The binder covered a surface of helices, loops and short stretches of strand on a putative ABC transport system ATP-binding protein from Bacillota. This surface mixed hydrophobic side chains with polar loop residues and a cluster of arginines. The starting design, a 93-residue minibinder, met it mainly through its first two helices. All structures and binding outcomes described here were predicted in silico, not measured.

Target sequence: MLIAKNLSYKYQATEVLSNINLSFESGKMYAIIGKSGSGKTTLLSLLSGINATQQGTVILDDKTIKGGQLRAYRRNNSIVFQAYNLINYLTPLQNVKLALEITGNKGNHTQIAKDYLQKVGLNDVQMKRKCTELSGGQQQRVAIARAIACQSKIVFADEPTGNLDSATGEAIIQLLKNLAKEENKCVICVTHDAQLENYADEVIHISDGKIT

Starting design: SEEKIDEGRDKLLASLFEMFQEQMKKTKSEKDKNAAGSIYTIGYYILYAADPKKLRSRLRELAEYLKEMEKKRPGLRDFIRKFKKMVESFLSN

Folding the sequences together gives this model.
Amino acid sequence: MLIAKNLSYKYQATEVLSNINLSFESGKMYAIIGKSGSGKTTLLSLLSGINATQQGTVILDDKTIKGGQLRAYRRNNSIVFQAYNLINYLTPLQNVKLALEITGNKGNHTQIAKDYLQKVGLNDVQMKRKCTELSGGQQQRVAIARAIACQSKIVFADEPTGNLDSATGEAIIQLLKNLAKEENKCVICVTHDAQLENYADEVIHISDGKIT
Amino acid sequence: SEEKIDEGRDKLLASLFEMFQEQMKKTKSEKDKNAAGSIYTIGYYILYAADPKKLRSRLRELAEYLKEMEKKRPGLRDFIRKFKKMVESFLSN
Repeated sequence: MLIAKNLSYKYQATEVLSNINLSFESGKMYAIIGKSGSGKTTLLSLLSGINATQQGTVILDDKTIKGGQLRAYRRNNSIVFQAYNLINYLTPLQNVKLALEITGNKGNHTQIAKDYLQKVGLNDVQMKRKCTELSGGQQQRVAIARAIACQSKIVFADEPTGNLDSATGEAIIQLLKNLAKEENKCVICVTHDAQLENYADEVIHISDGKIT
Repeated sequence: SEEKIDEGRDKLLASLFEMFQEQMKKTKSEKDKNAAGSIYTIGYYILYAADPKKLRSRLRELAEYLKEMEKKRPGLRDFIRKFKKMVESFLSN
């Protein structure tokens, strides 16, 4: 269980988050919905451990996430981004293998990458093409495969359908939902897209740095 | 000490995330968006999750990569220079 307890955060003297209290469980997909400027990206950065907390705490399974616990926590989570954030001159296979190498994951990286790319619906031809030759939906599937190949138990998604048409976006949402339901992952999406409300197990609204 | 290295790593990660978000708001070229994404991704994996024992060697490789990307992507020059300078500052400590 991931818990945000009394989180407040200032950016350049402006309060961006005010007294946030949230809990997230494995096996569920959450949608944190808010407009631009609501604080949703700042909240994601604190929950994922990219940014350090200022006031309040982030807790995983009764352990406060700071110091040494923060680095261990980061190995258990990953982030899927709106712009995919792939190394675009590499293939899907190369993108996933590089992440495994940098993070120090053990085993046969080629076989691991292939298995996870197949899991997200890429075939052998697609996983050997440059990422720039793939559709937006295929690129997001690669980003998801990369995230879960590193053994992430928590998957954060920042506007995961923001660059996708409605039908393609729906398929990506269903893939993320299946990670929660079928793989017992904790999936936390931040978005302004109401479409995610229809798929999320729980919906959280944020406005002006406050949960509403 | 390991604690100081970890604190420097954490600050660099937070700064990279912030700089990347700012860069993506103003970047219009698809080639530059893709390049910024690639640069961010490499830095992100090194800073977020790399093996502590290999962190410095990975960051040295990153600094060389940023040096080359600065030449290839003049539209991202300020972003790349700032990130490279921060990596180099970390490595000198």

Each candidate was made from the running best, which at first was the starting design.

## Candidate 1: I42L

Binder Ile42, in helix 2, rested against target Ile87. I42L was annotated as affinity-neutral in the prediction and was not kept. Leucine reached the same Ile87, and binder Leu13 gained a contact with target Arg74. The site seemed to accept either shape of medium-sized aliphatic side chain.

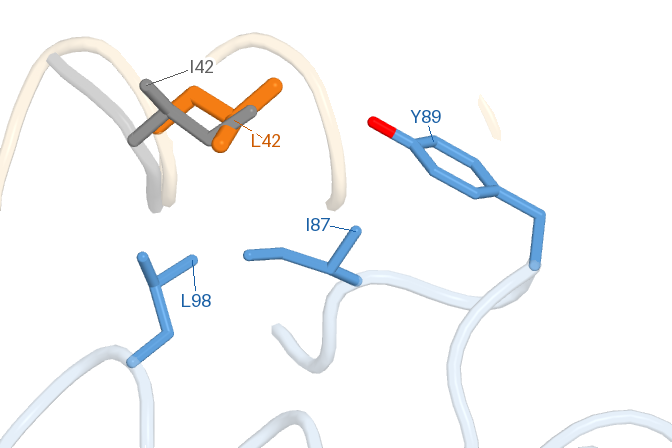
I42L beside target Ile87, Tyr89 and Leu98, with the old side chain gray, the new one orange and target residues blue. These views use one predicted model apiece and draw its polar contacts as dashes; some don't hold up in repeat predictions, and the text doesn't count them.

## Candidate 2: E22V

Binder Glu22, in helix 1, formed a hydrogen bond with target Tyr11. Modelling placed E22V about level with the running best, which stayed as it was. Valine made no consistent contact with the target, so the lost bond had probably contributed little, as is common where water can substitute.

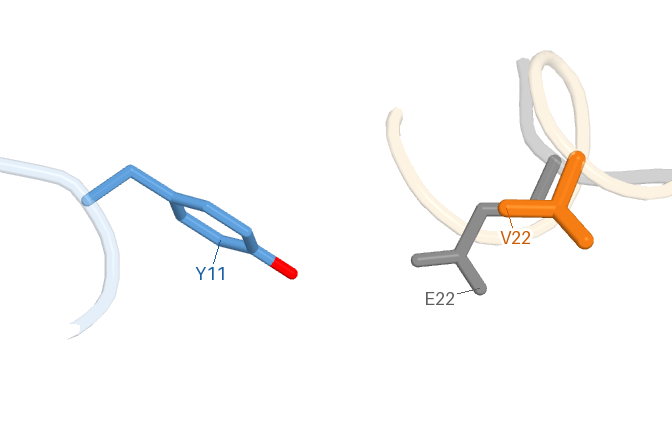
E22V shown with target Tyr11.

## Candidate 3: F17M

Binder Phe17, in helix 1, lay across target Thr41, Ser45 and Ile50. For the F17M variant, predicted affinity fell, and phenylalanine was retained. Of those partners, methionine kept only Ile50. Binder Tyr65 gained a hydrogen bond to target Tyr89, but contacts with target Tyr11, Asn85 and Leu86 were lost. A flexible chain likely covered this patch less well than a broad ring.

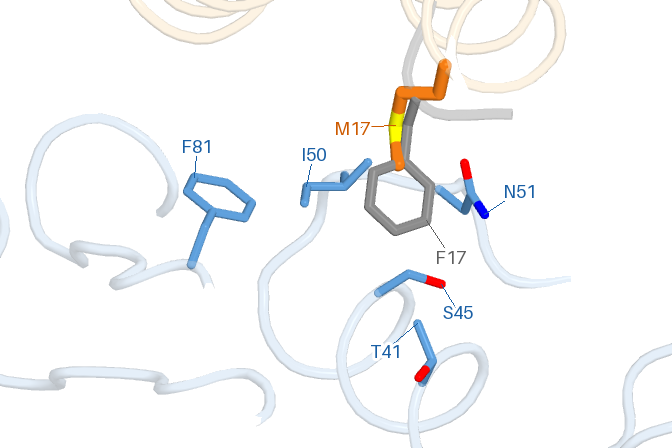
F17M among target Thr41, Ser45, Ile50, Asn51 and Phe81.

## Candidate 4: F17L

F17L put a branched aliphatic side chain where the same ring met target Thr41, Ser45 and Ile50. The variant was predicted to bind worse and was set aside. Leucine also reached only Ile50, and the salt bridge from binder Asp10 to target Arg71 was among the losses elsewhere. Hydrophobicity alone was apparently insufficient without the size and shape of phenylalanine.

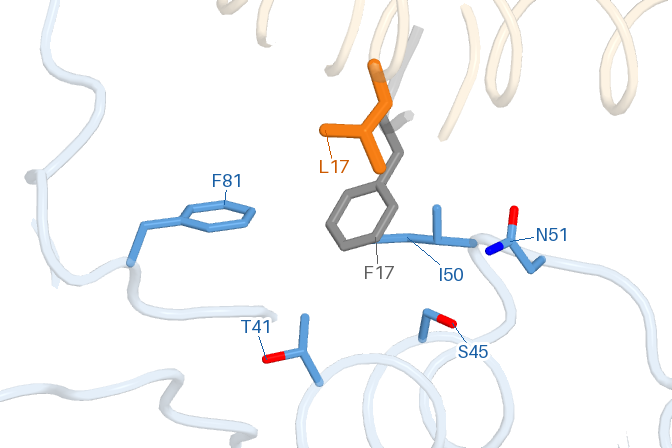
F17L with target Thr41, Ser45, Ile50, Asn51 and Phe81.

## Candidate 5: F20P

Binder Phe20, in helix 1, leaned on target Asn85. With F20P, the modelled hold on the target loosened greatly, and the replacement was dropped. Proline found no lasting partner, and contacts from binder Glu18 to target Tyr11 and from binder Ser38 to target Leu86 lapsed. Proline lacks the backbone amide hydrogen that a helix uses, so it may have distorted helix 1.

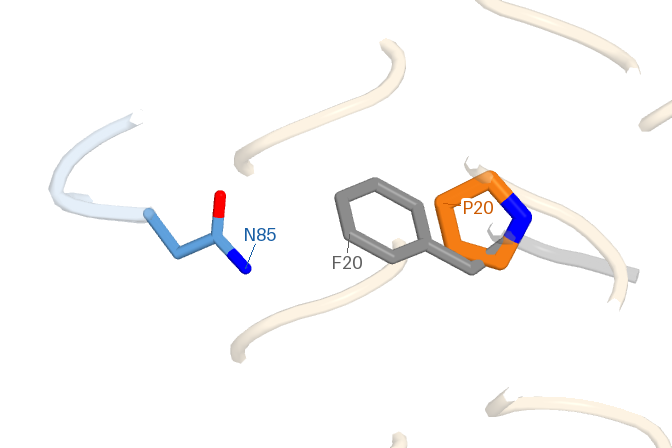
F20P shown with target Asn85.

## Candidate 6: D10W/Y44A

Binder Asp10, in helix 1, formed salt bridges with target Arg71 and Arg74, while binder Tyr44, in helix 2, sat against target Ile50 and Ile79. The D10W/Y44A form was predicted to grip far less tightly and was discarded. It could not be placed reliably on the target, leaving no new contacts to interpret. Losing the charge pairing, the aromatic surface or both could have been responsible, as could the bulk of tryptophan.

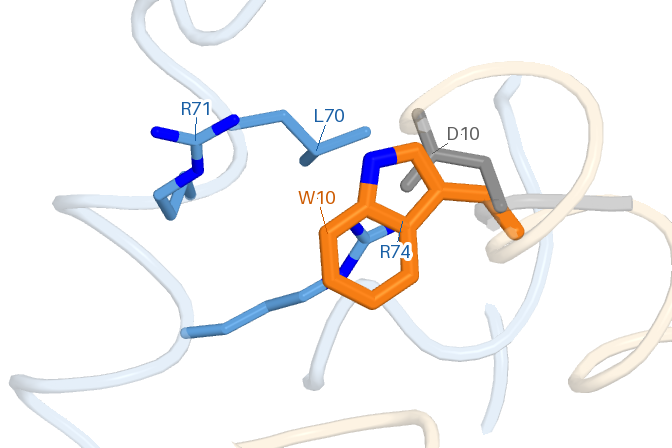
D10W with target Leu70, Arg71 and Arg74.

## Candidate 7: E18Y

Binder Glu18, in helix 1, lay against target Tyr11 and hydrogen-bonded to it. The computed annotation for E18Y was affinity-neutral, so glutamate stayed. Tyrosine still touched target Tyr11 and also reached target Asn51, which became its hydrogen-bond partner. One polar interaction seemed to have been traded for another of similar worth.

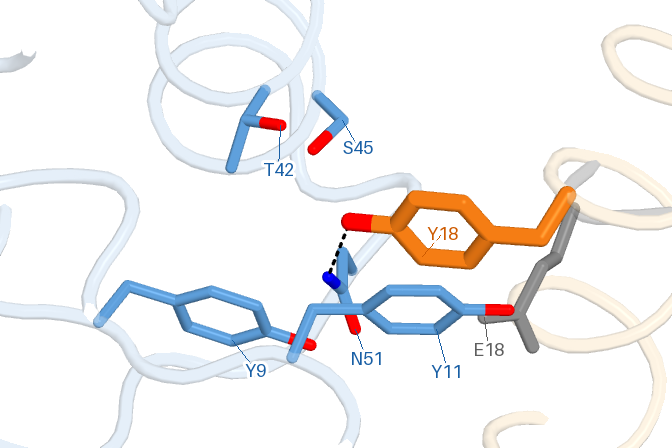
E18Y near target Tyr9, Tyr11, Thr42, Ser45 and Asn51.

## Candidate 8: F20T/S38A

Binder Phe20 touched target Asn85, and binder Ser38, in helix 2, touched target Ile87 while hydrogen-bonding to the target backbone at Leu86 and Asn88. The calculation put F20T/S38A roughly level with the running best, and neither replacement was kept. Thr20 had no stable partner, and Ala38 retained only Ile87. Unless the two changes offset each other, both the ring and the hydroxyl were dispensable, which supported backbone disruption as the explanation for F20P.

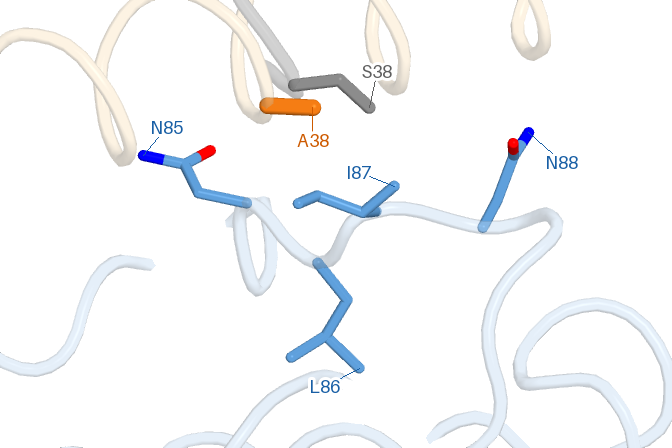
S38A beside target Asn85, Leu86, Ile87 and Asn88.

## Candidate 9: A49Q

Binder Ala49, late in helix 2, was in contact with target Thr103. For A49Q, expected affinity stayed about level, and alanine remained. Glutamine only grazed target Ile102, and binder Tyr48 lost its hydrogen bond to target Asn77. The longer side chain appeared to be accommodated without finding a useful partner.

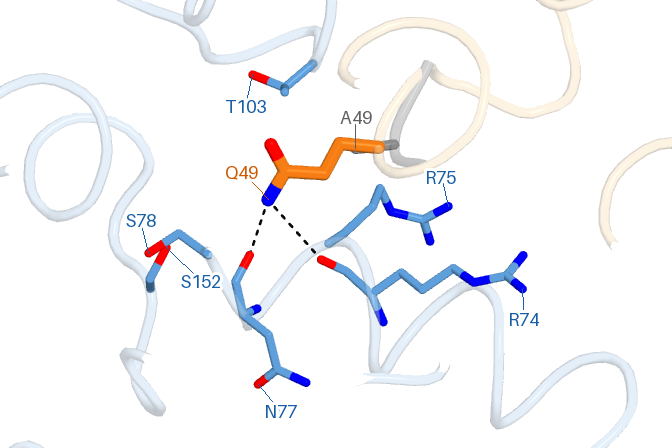
A49Q with target Arg74, Arg75, Asn77, Ser78 and Thr103.

## Candidate 10: E22D/Y65D

Binder Glu22 hydrogen-bonded to target Tyr11, and binder Tyr65, in helix 3, brushed target Tyr89. The E22D/Y65D variant was predicted to bind about equally well and was not carried forward. Neither aspartate engaged the target consistently. In agreement with E22V, this suggested that both positions were peripheral.

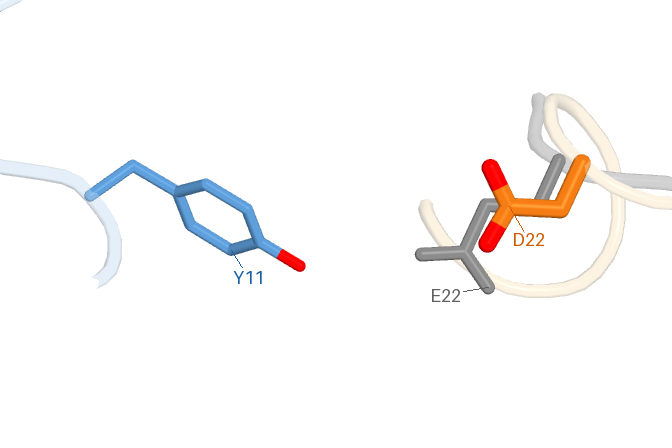
E22D shown with target Tyr11.

## Candidate 11: Y48F/R58M

Binder Tyr48, in helix 2, rested on target Ile50 and Arg74 and hydrogen-bonded to target Asn77 and the Ser48 backbone. Binder Arg58, in helix 3, just reached target Glu101. With Y48F/R58M, the computed hold was essentially unchanged, and the pair was not adopted. Phe48 kept the packing without the hydrogen bonds, Met58 met target Ile102, and binder Asp10 lost its salt bridge to target Arg71. The replacements might each have been neutral or might have cancelled out.

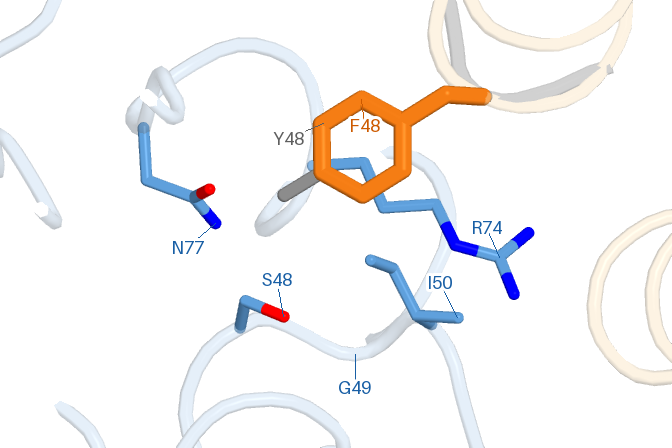
Y48F among target Ser48, Gly49, Ile50, Arg74 and Asn77.

## Candidate 12: F17K

F17K placed a lysine where binder Phe17 met target Thr41, Ser45 and Ile50. This form was expected to grip far less tightly and was rejected. No dependable arrangement of the complex emerged. The likely cost was losing the ring while also bringing a charge to a partly hydrophobic patch.

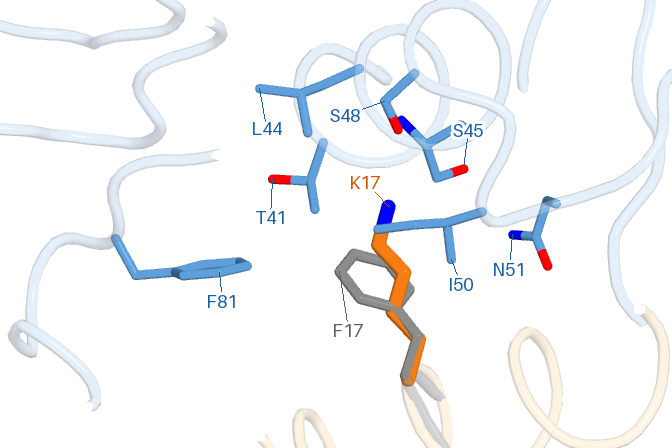
F17K, overlaid on the earlier design's pose, with target Thr41, Leu44, Ser45, Ile50 and Phe81.

## Candidate 13: Y48F

Y48F, this time alone, removed the hydroxyl from binder Tyr48, which had hydrogen-bonded to target Ser48 and Asn77. The prediction placed it above the running best, and it became the new running best. Phe48 now lay against target Arg75 and Ile102. Binder Phe17 and Phe20 gained target Phe81 and binder Leu13 gained target Arg74, while some contacts with the target loop from Leu86 to Asn88 disappeared. Without its polar anchor, the ring may have been free to settle more favorably. The comparison with candidate 11 implied that R58M had masked this benefit.

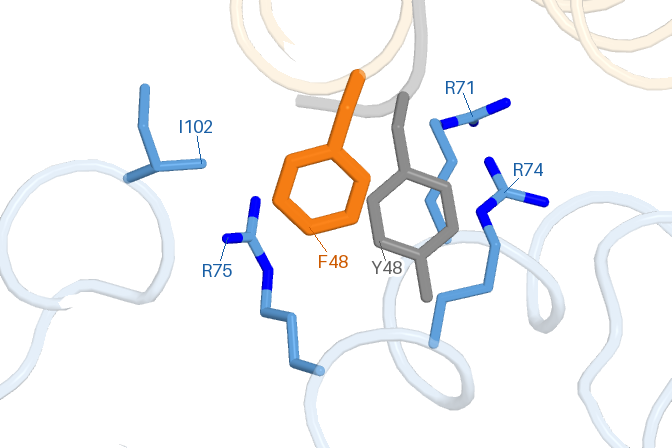
Y48F with target Arg71, Arg74, Arg75 and Ile102, the parent binder overlaid on the variant's pose.

## Candidate 14: F17Y/G37D

Binder Phe17 now touched target Thr41, Ser45, Ile50 and Phe81, and binder Gly37, in helix 2, skimmed target Ala83, Asn85 and Leu86. For F17Y/G37D, predicted affinity fell steeply, and both replacements were dropped. The binder moved on the target, with Tyr17 keeping only Ser45 and Ile50 and Asp37 hydrogen-bonding to target Asn85. Either the added hydroxyl or a charged side chain close to the target loop could have displaced it, and the two were not tested separately.

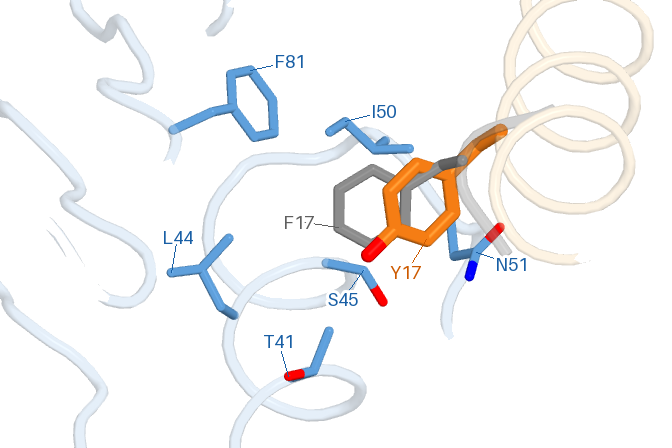
F17Y among target Thr41, Leu44, Ser45, Ile50, Asn51 and Phe81.

## Candidate 15: A49Y

In the running best, binder Ala49 sat against target Ile102. With A49Y, the predicted hold loosened sharply, and the candidate was not kept. Tyr49 still touched Ile102, and its backbone hydrogen-bonded to target Arg71, but the binder had changed position. Binder Asp6 and Asp10 lost their salt bridges to Arg71, and binder Arg9 approached the like-charged target Arg75. In this background, fitting the large ring seemed to come at the expense of charge pairing.

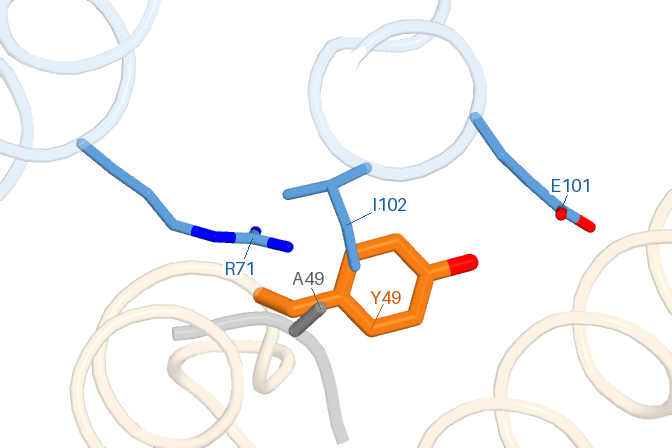
A49Y beside target Arg71, Glu101 and Ile102.

## Candidate 16: Y40F/A49Y

Binder Tyr40, in helix 2, lay on target Phe81, and binder Ala49 on target Ile102. The Y40F/A49Y form was predicted to grip far more tightly and became the running best, with Y48F retained.

The binder settled into a different position, with Phe40 still on Phe81. Tyr49 fitted against target Thr103 and Cys150, hydrogen-bonded to the backbone of target Asn77, and bonded through its own backbone to target Arg75. The gain came even though binder Asp10 lost its bridge to target Arg71 and binder Phe20 left target Phe81 and Asn85. Only Y40F separated this candidate from the previous one, so removing that hydroxyl plausibly allowed a seating that suited Tyr49. Y40F was never tried alone, and the credit belonged to the pair.

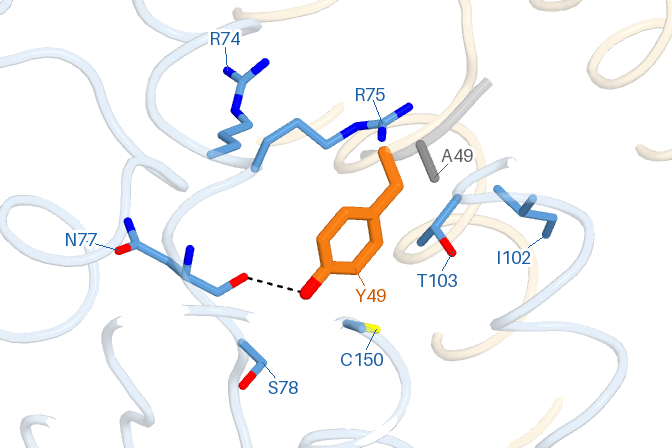
A49Y with target Arg75, Asn77, Ile102, Thr103 and Cys150, the parent binder overlaid on the variant's pose.

## Candidate 17: Y65N

Binder Tyr65 now lay against target Tyr89 and hydrogen-bonded to it. The predicted annotation for Y65N was affinity-neutral, and tyrosine stayed. Asparagine held no regular contact with the target. As with aspartate in candidate 10, the link from helix 3 to target Tyr89 appeared to matter little.

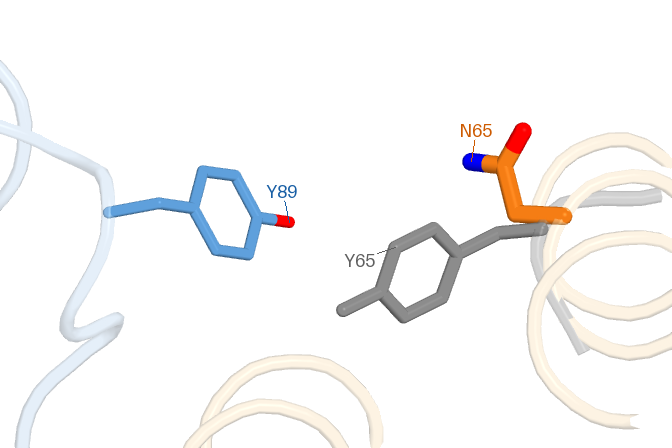
Y65N shown with target Tyr89.

## Candidate 18: K33I

Binder Lys33, in helix 2, lay alongside target Tyr84. Modelling placed K33I far below the running best, so lysine was retained. Isoleucine made no lasting target contact, and the binder slid to another position, losing packing between its Asp6 and target Arg71 and between its Asp10 and target Leu70. The long lysine chain may have steadied the binder against the Tyr84 ring in a way that a shorter, branched residue could not.

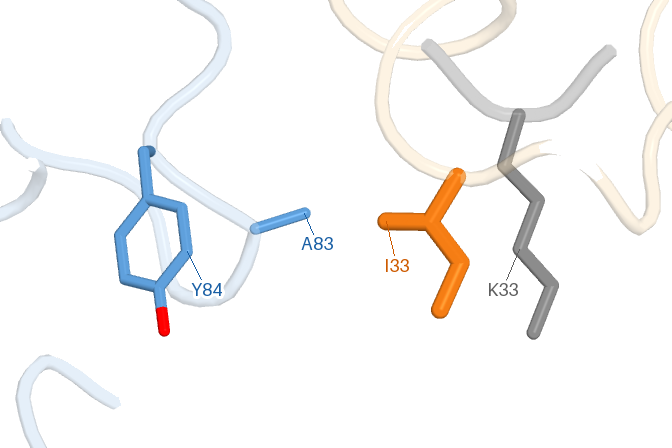
K33I with target Ala83 and Tyr84.

## The final design and what the target favored

The overall best was candidate 16, carrying Y40F/Y48F/A49Y. It was predicted to bind far better than the starting design, and its interface was modelled with confidence.

Final design: SEEKIDEGRDKLLASLFEMFQEQMKKTKSEKDKNAAGSIFTIGYYILFYADPKKLRSRLRELAEYLKEMEKKRPGLRDFIRKFKKMVESFLSN

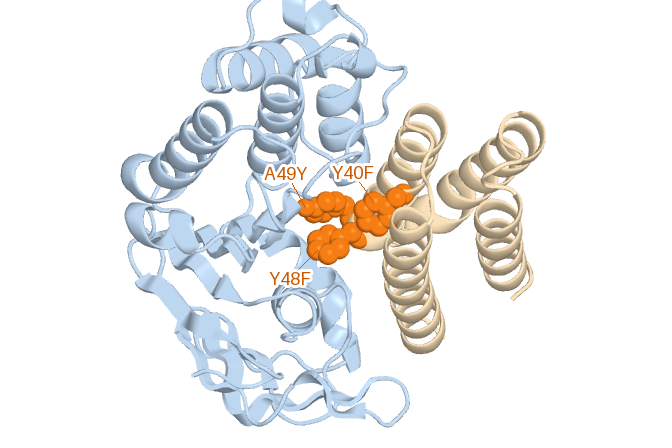
The final complex, with the target pale blue, the binder pale orange and side chains that differ from the start as orange spheres.

The predictions favored an aromatic core with carefully placed hydroxyls. Binder position 17 did best with phenylalanine over target Thr41, Ser45 and Ile50. Position 48 also preferred phenylalanine, which finally lay among target Ser48, Ile50, Arg74, Asn77 and Ile79. Tyrosine at 49 supplied packing and hydrogen bonding, but was favored only together with phenylalanine at 40. Binder Tyr44 and Tyr45 completed the core, although neither was tested alone.

Around that core, the favored design kept Lys33 against target Tyr84 and presented acidic Glu2, Asp6 and Asp10 to target Arg71 and Arg74, though the value of those salt bridges was never isolated. Binder positions 18, 22, 42 and 65 tolerated the replacements tried, as did 20 and 38 when changed together to threonine and alanine.

The predictions argued against aliphatic or charged side chains at 17, proline at 20, isoleucine at 33, methionine at 58 alongside Phe48, and the pairs D10W/Y44A and F17Y/G37D. They also favored treating positions 40 and 49 as a unit, since the same Tyr49 went with a large predicted loss beside Tyr40 and a large predicted gain beside Phe40.